Engineer: A methionine sits on one strand of our target, a DUF1795 domain-containing protein from Cyanobacteriota, and the binder is a nanobody that lies against it.

The target sequence is: MAYWSKFTYEKSTYIIDLDTISAFSSELGNKRITFWLPNSSQPIILNPQGNQEAYKQVLDYLKKTIDRNSKGSWIKINYDRKEFAIDLSRISFFACEQNGRLISFCLPDSATNIILMREGNSDDYQKILDYIKNTTGHSLL

The starting nanobody is: QVQLVETGGGLVQPGGSLRLSCTASGFITLNNFITWYRQAPGKQRELVAVILLRSGAHNYTDSVRGRFTISRDNTKNMVYLQMNSLKPEDTAVYYCNVVNTDSWGQGTQVTVSS

Predicted structure:
Amino acid sequence: MAYWSKFTYEKSTYIIDLDTISAFSSELGNKRITFWLPNSSQPIILNPQGNQEAYKQVLDYLKKTIDRNSKGSWIKINYDRKEFAIDLSRISFFACEQNGRLISFCLPDSATNIILMREGNSDDYQKILDYIKNTTGHSLL
Amino acid sequence: QVQLVETGGGLVQPGGSLRLSCTASGFITLNNFITWYRQAPGKQRELVAVILLRSGAHNYTDSVRGRFTISRDNTKNMVYLQMNSLKPEDTAVYYCNVVNTDSWGQGTQVTVSS
């Protein structure tokens, strides 16, 4: 299925299938929403006042699609003072160090590195562990 | 071979600040993770913070999040730990380490005491 949205951003008109987006982030304090266009690593940064049309459409998408999590692959984590919504099914590798004390991966379209520590953000760390085990059949050693 | 030197420790009152430095020499790459650990008397070493040299991506244990900041300067082969709002339970010897190596320096003592 697809989720087509049309809006103007920085003087360009976009028609975007939001179902192709692998991650969204929200900055604490200013409520900006960022996502990255597939294969371009170009960010779209939506301000609630300056990008009202696009912002509303993306918020509606997040509520109707990602919050339902119908595919079961979306996860929300707090990382580096941002909230990320990540479609883990689009992550092609997870790296672990020190017997799983560190887990890292890269968001495919943003080149953003996420590092999770067993001794920090343990709920988010556990969400990633559970996803890896349940989806790949491998557990960290 | 990697050698690590920690500096910047000292005695500070609760609520105070210190900045630790880790100078790495020898063979390291941008794919290395550098960690800060600490060891209080009678306790095992515990992880404090981690940074990936290539991107600067980092994380912290929950006990220090919001108070400590890890950073790096790849041009100087240095990693820093800025420690703010220090508490007596932060008293420990602090070590930096390159992940997956047995290379440890002597550490630097941090004492938080009223």
């Amino acid at each position: 299925m697809a989720y087509w949205s049309k809006f103007t951003y920085e003087k360009s008109t976009y028609i975007i299938d939001l179902d192709t987006i692998s991650a969204f982030s929200s900055e604490l304090g200013n409520k900006r929403i960022t996502f990255w266009l597939p294969n371009s690593s170009q960010p779209i940064i939506l301000n609630p006042q300056g990008n009202q049309e696009a912002y509303k459409q993306v918020l509606d998408y997040l509520k109707k699609t990602i919050d339902r999590n119908s595919k079961g692959s979306w996860i929300k984590i707090n990382y580096d003072r941002k909230e990320f919504a990540i479609d883990l099914s689009r992550i092609s590798f997870f790296a672990c160090e020190q017997n799983g004390r560190l887990i890292s991966f890269c968001l495919p379209d943003s080149a953003t590195n996420i590092i999770l520590m067993r001794e920090g953000n343990s709920d988010d760390y556990q969400k990633i562990l559970d996803y890896i085990k349940n989806t790949t059949g491998h557990s960290l050693l | 071979q990697v050698q690590l030197v920690e500096t910047g420790g000292g005695l500070v009152q609760p609520g105070g600040s210190l900045r630790l430095s880790c100078t790495a020499s020898g063979f390291i790459t941008l794919n290395n993770f550098i960690t800060w650990y600490r060891q209080a008397p009678g306790k095992q070493r515990e992880l404090v913070a981690v940074i990936l040299l290539r991107s600067g991506a980092h994380n912290y244990t929950d006990s220090v999040r919001g108070r400590f900041t890890i950073s790096r300067d790849n041009t100087k082969n240095m990693v820093y730990l800025q420690m703010n709002s220090l508490k007596p339970e932060d008293t420990a010897v602090y070590y930096c380490n390159v992940v997956n190596t047995d290379s440890w320096g002597q550490g630097t003592q941090v004492t938080v005491s009223s």

Analyst: That methionine is M117, numbering each chain sequentially rather than by an antibody scheme. All structures and outcomes here are computed, not measured. The binder's CDR2 covers the target's L102, I115 and M117, while CDR1 and CDR3 meet the target's E97. Each mutant is built on, and compared with, the best design so far, the reference.

Engineer: Does the binder edit V50->F, in CDR2, leave binding unchanged?

Analyst: No, predicted binding drops sharply. V50 rests against the target's L102 and M117. The mutant has no reliable placement, so I can only infer that this starting interface accommodates the larger ring poorly.

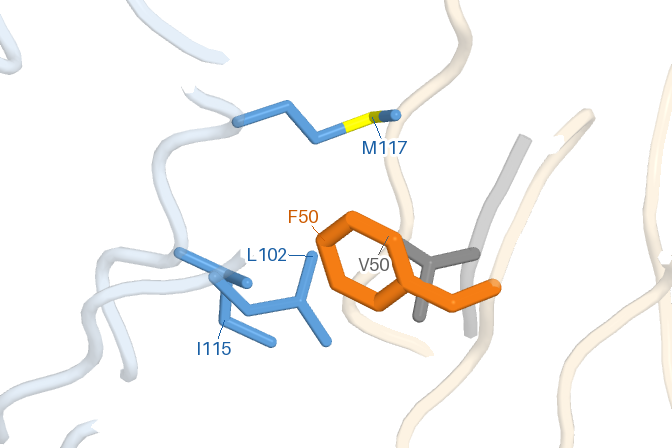
V50->F beside the target's L102, I115 and M117, with the old side chain gray, the new one orange and target residues blue. Throughout, dashed lines are the polar contacts of just the one model drawn; only those that persist from model to model count as bonds in the text.

Engineer: How does V50->D with L52->Y, both in CDR2, change affinity?

Analyst: It probably lowers it greatly, and the docking becomes uncertain. Aspartate brings charge to a hydrophobic contact, while tyrosine enlarges a side chain that touched the target's N113. Either could be responsible.

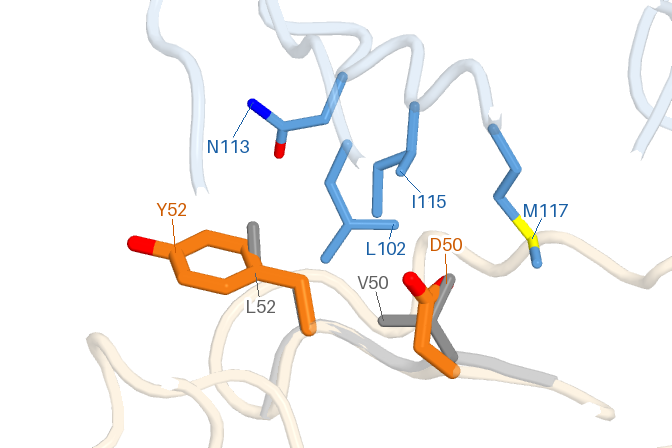
V50->D and L52->Y laid onto the reference pose, near the target's L102, N113, I115 and M117.

Engineer: Does the V50->I mutant bind more tightly or more loosely than the reference?

Analyst: Far more loosely, in the prediction, with no trustworthy arrangement. Isoleucine is still hydrophobic and adds just one carbon beside the target's L102 and M117. The contacts don't explain so large a loss.

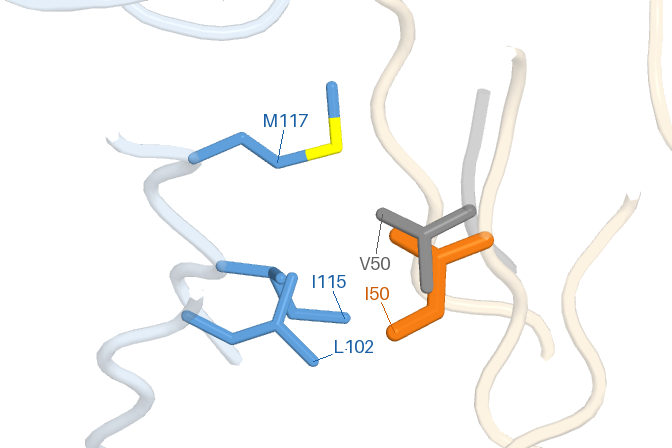
V50->I with the target's L102, I115 and M117.

Engineer: For F33->E, in CDR1, which way does binding move?

Analyst: Downward: predicted binding deteriorates. F33 lies against the target's E97 and I115. The mutant's position is uncertain, but glutamate plausibly gives up the ring's packing and brings a negative charge near E97.

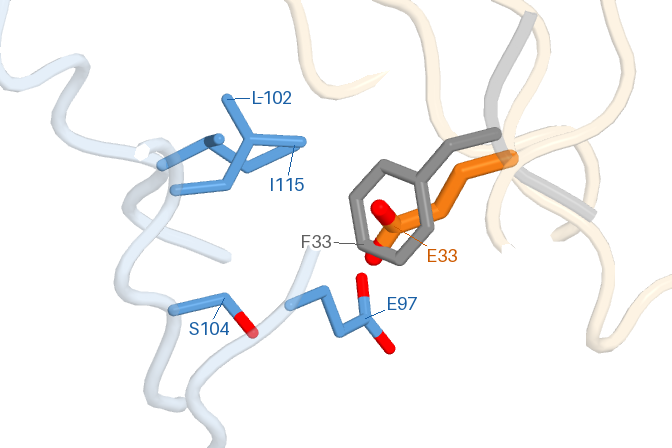
F33->E among the target's E97, L102, S104 and I115.

Engineer: Is L52->V with N59->I, both in CDR2, enhancing, neutral or detrimental?

Analyst: Strongly detrimental, as modelled, with no dependable pose. N59 hydrogen-bonds to the backbone of the target's I115, which an isoleucine side chain cannot do. Valine also shortens the residue touching N113, so the blame cannot be assigned.

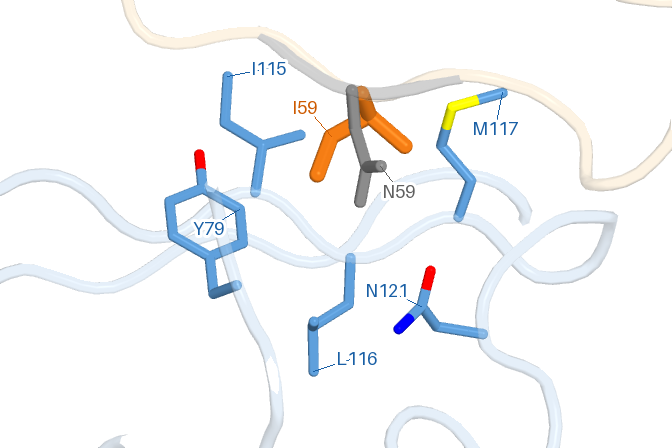
N59->I laid onto the reference pose, near the target's Y79, I115, M117 and N121.

Engineer: Does F33->I with N100->D, in CDR3, leave binding unchanged?

Analyst: No, predicted binding goes up, and this mutant becomes the reference. I33 still touches the target's E97 but leaves I115. The binder's V50 and L52 now reach I115, while its A57 loses that contact. D100 trades a hydrogen bond to E97 for a nearby like charge, which looks unfavorable. Repacking around I115 may outweigh that, though neither edit is isolated.

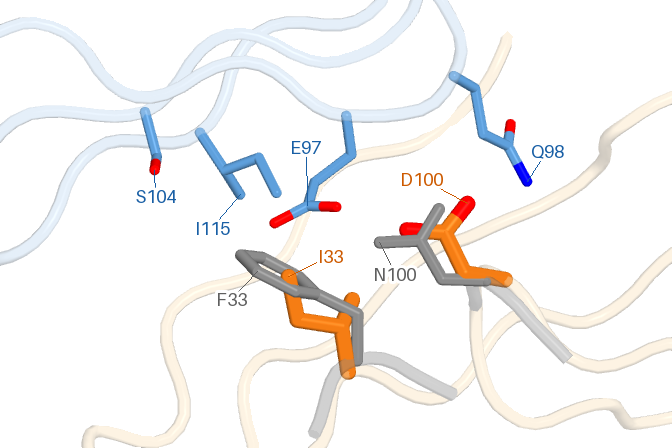
F33->I and N100->D with the target's E97, Q98, S104 and I115.

Engineer: How does V50->F change affinity on this new reference?

Analyst: It probably raises it, and F50 is carried forward. The ring meets the same target residues as the valine, L102, I115 and M117, but the binder shifts. Its framework Y37 switches its hydrogen bond from Q98 to E119, its L47 reaches G120, and its I33 leaves E97. This edit was predicted to hurt the starting design, so its value depends on context. Perhaps the smaller residue at 33 makes room.

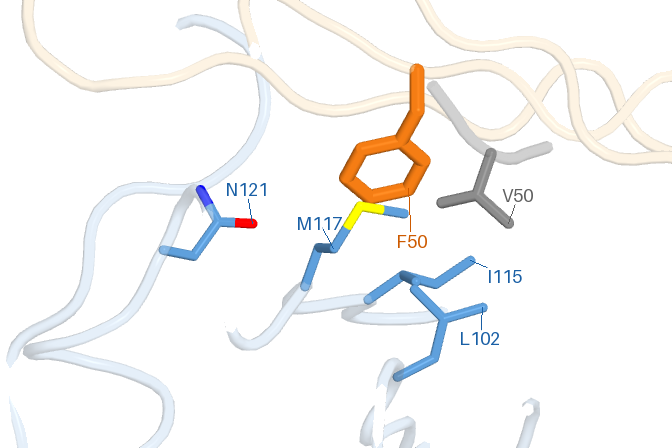
V50->F against the target's L102, I115, M117 and N121.

Engineer: With F50->Y and V99->L, in CDR3, is binding tighter or looser?

Analyst: Tighter than the reference, by prediction, so both edits are kept. Y50 gives up the target's L102 but stays against I115 and M117, and it adds hydrogen bonds to their backbone and to N121. L99 retains valine's contacts with Q98 and R101 and extends to M117. A ring with a polar tip seems suited to a strand offering both greasy side chains and backbone partners, but the longer leucine may contribute too.

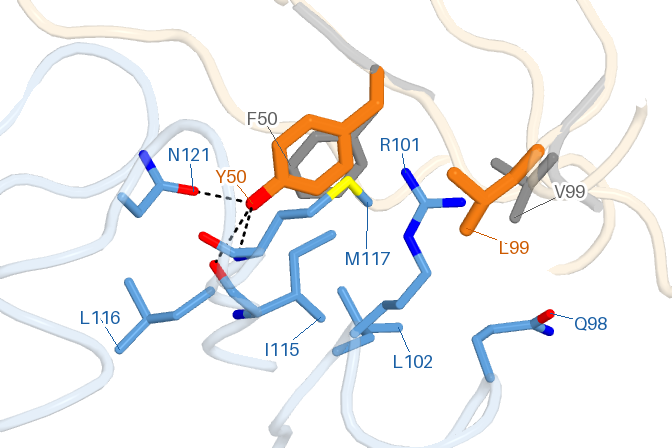
F50->Y and V99->L with the target's Q98, R101, I115, M117 and N121.

Engineer: For L52->W with N59->L, what is the direction of any change?

Analyst: Steeply downward in the model, with no credible docking. In the reference, N59 touches the target's Y79 and hydrogen-bonds to N121 and the backbone of D80 and I115. Leucine is similar in size but lacks the polar amide. Tryptophan may also crowd I115, where L52 rests.

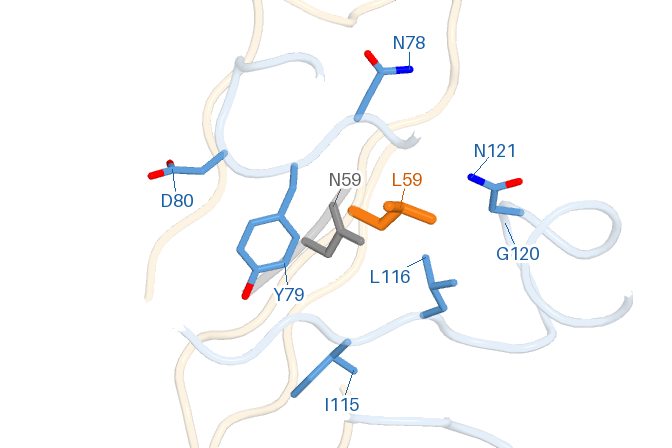
N59->L near the target's Y79, D80, I115 and N121.

Engineer: How would you classify I33->N with N59->V?

Analyst: Highly detrimental to predicted affinity, and the placement is unresolved. I33 now leans on the target's Q98, and asparagine offers less nonpolar surface there. Valine cannot reproduce the side-chain hydrogen bonds of N59. Both losses are plausible causes.

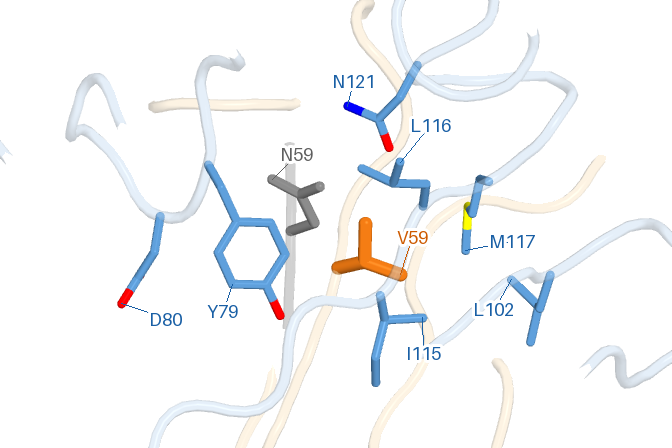
N59->V near the target's Y79, D80, I115 and N121.

Engineer: Does I33->K with Y50->N leave binding unchanged?

Analyst: No, computed binding falls a long way, without a convincing pose. Asparagine can hydrogen-bond, but is probably too short to replace tyrosine across the target's I115, M117 and N121. Lysine, meanwhile, puts a positive charge beside Q98, possibly near R101.

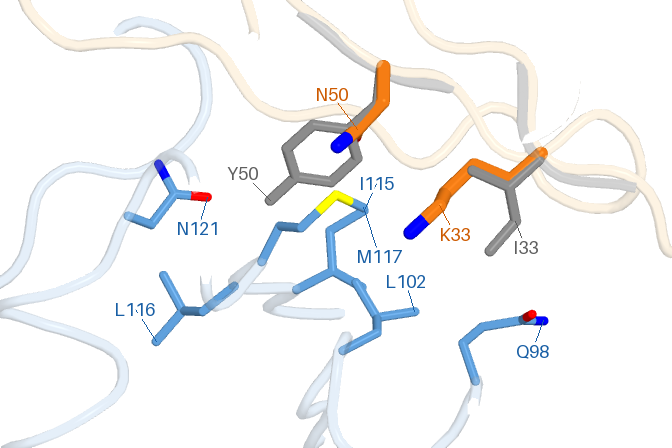
I33->K and Y50->N laid onto the reference pose, with the target's Q98, I115, M117 and N121.

Engineer: What does I33->E with Y50->W do to affinity?

Analyst: It probably lowers it greatly, and no arrangement is well supported. Tryptophan keeps an aromatic surface for the target's I115 and M117, but is bulkier and lacks tyrosine's hydroxyl. Glutamate replaces the nonpolar contact with Q98, so the ring alone cannot be blamed.

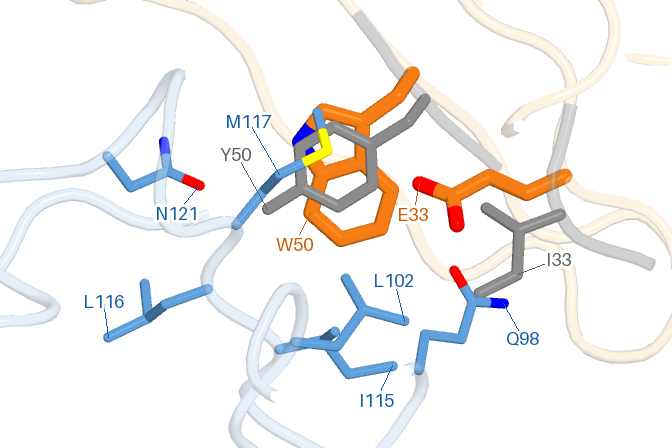
I33->E and Y50->W with the target's Q98, I115, M117 and N121.

Engineer: Does Y50->V with H58->K, in CDR2, bind more tightly or more loosely?

Analyst: Much more loosely, as predicted. V50 touches the target's L102 and M117 but makes none of tyrosine's hydrogen bonds. K58 keeps the backbone hydrogen bond to Y79 yet loses histidine's bond and packing with D80, despite its complementary charge. The binder shifts, its CDR2 returning to N113 while its N59 and Y60 let go of D80. I infer that this resembles the starting arrangement, anchored less well at that loop.

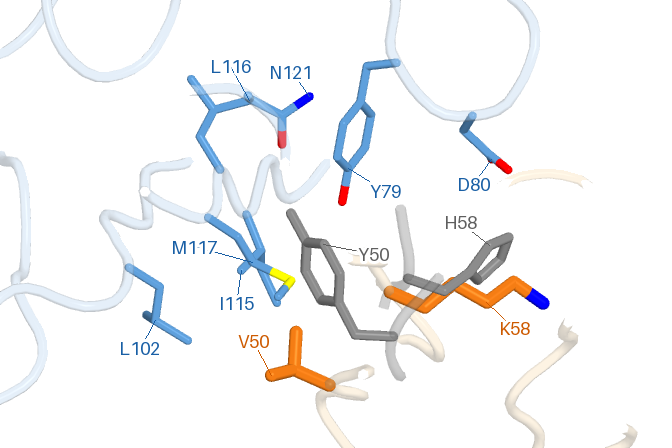
Y50->V and H58->K with the target's Y79, D80, L102, I115 and M117.

Engineer: Which way does binding go with Y50->P and N59->P?

Analyst: Far downward, in the computation, and the complex is poorly defined. The side chains that hydrogen-bond to the target's I115 backbone and N121 both disappear. Proline also lacks a backbone NH and may distort CDR2.

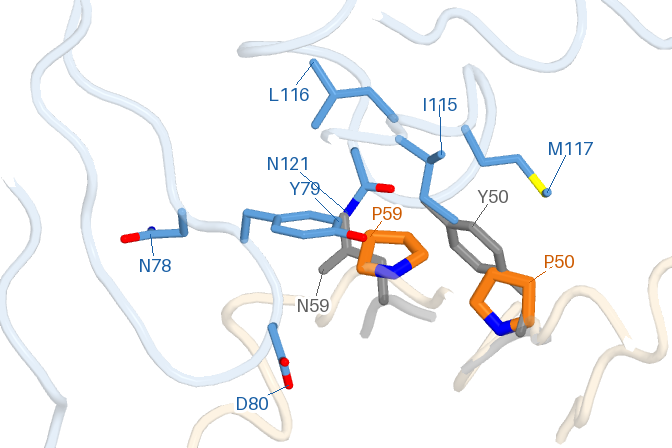
Y50->P and N59->P laid onto the reference pose, near the target's Y79, D80, I115, M117 and N121.

Engineer: Is I33->E with L52->I enhancing, neutral or detrimental?

Analyst: Severely detrimental, by prediction. E33 forms a salt bridge with the target's R101 and touches M117, but the binder's D100 loses the bridge it has with R101 in the reference. I52 only grazes I115, and the binder's R65 stops resting on D80. The new bridge apparently just replaces an existing one while packing suffers.

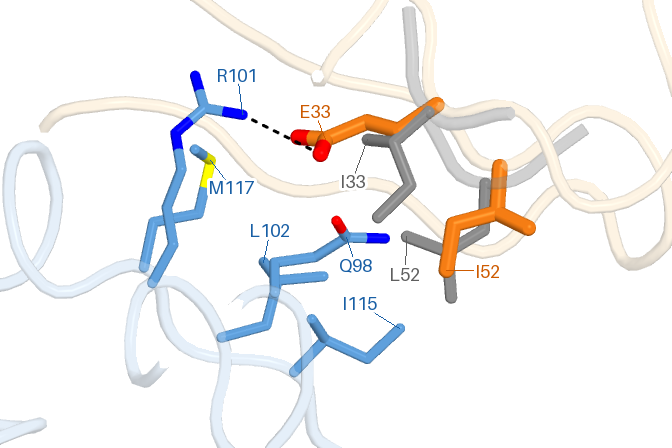
I33->E and L52->I with the target's Q98, R101, I115 and M117.

Engineer: Does Y50->V with H58->T leave binding unchanged?

Analyst: No, modelled binding goes down heavily, with no reliable docking. Valine removes tyrosine's hydrogen bonds along the target's strand, and threonine may be too short to reach D80 as histidine does. Their separate costs are unknown.

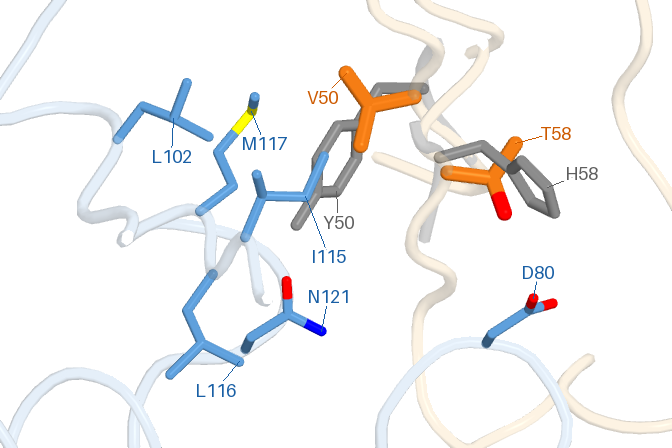
Y50->V and H58->T laid onto the reference pose, with the target's D80, I115, M117 and N121.

Engineer: Which design is best overall?

Analyst: The one carrying F33->I, V50->Y, V99->L and N100->D. It is predicted to bind far better than the start, with a confidently modelled interface.

Its sequence is: QVQLVETGGGLVQPGGSLRLSCTASGFITLNNIITWYRQAPGKQRELVAYILLRSGAHNYTDSVRGRFTISRDNTKNMVYLQMNSLKPEDTAVYYCNVLDTDSWGQGTQVTVSS

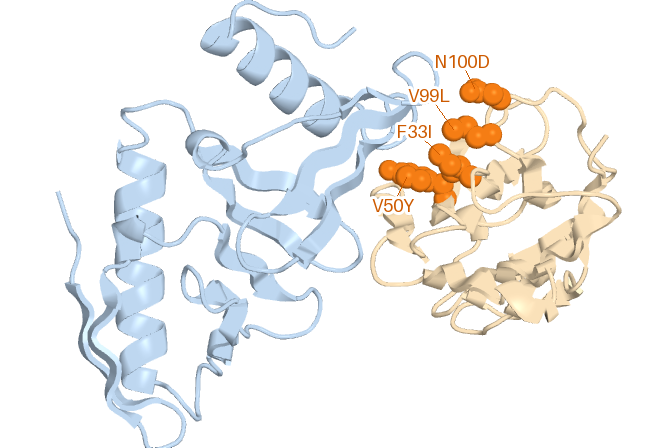
The whole final complex, with the target pale blue, the binder pale orange and side chains that differ from the start as orange spheres.

Engineer: What does this target want from a binder?

Analyst: The predictions favor covering the target's I115 and M117 while hydrogen-bonding to their backbone. Tyrosine at binder position 50 does both, supported by leucines at 47, 52 and 99. The target's loops around D80 and N121 suit polar partners: histidine at 58, asparagine at 59, and framework residues such as R65 and T69, which bond to the D80 backbone and R81 respectively. On the target's Q98 and R101 side, the favored combination is a nonpolar isoleucine at 33 and an aspartate at 100 for the salt bridge.

They disfavor charge at 33, nonpolar replacements at 59, and replacing Y50, L52 or H58, although most of that evidence comes from paired edits. They also argue against judging a side chain apart from its background: phenylalanine at 50 lowers predicted binding in the starting design and raises it once I33 and D100 are present.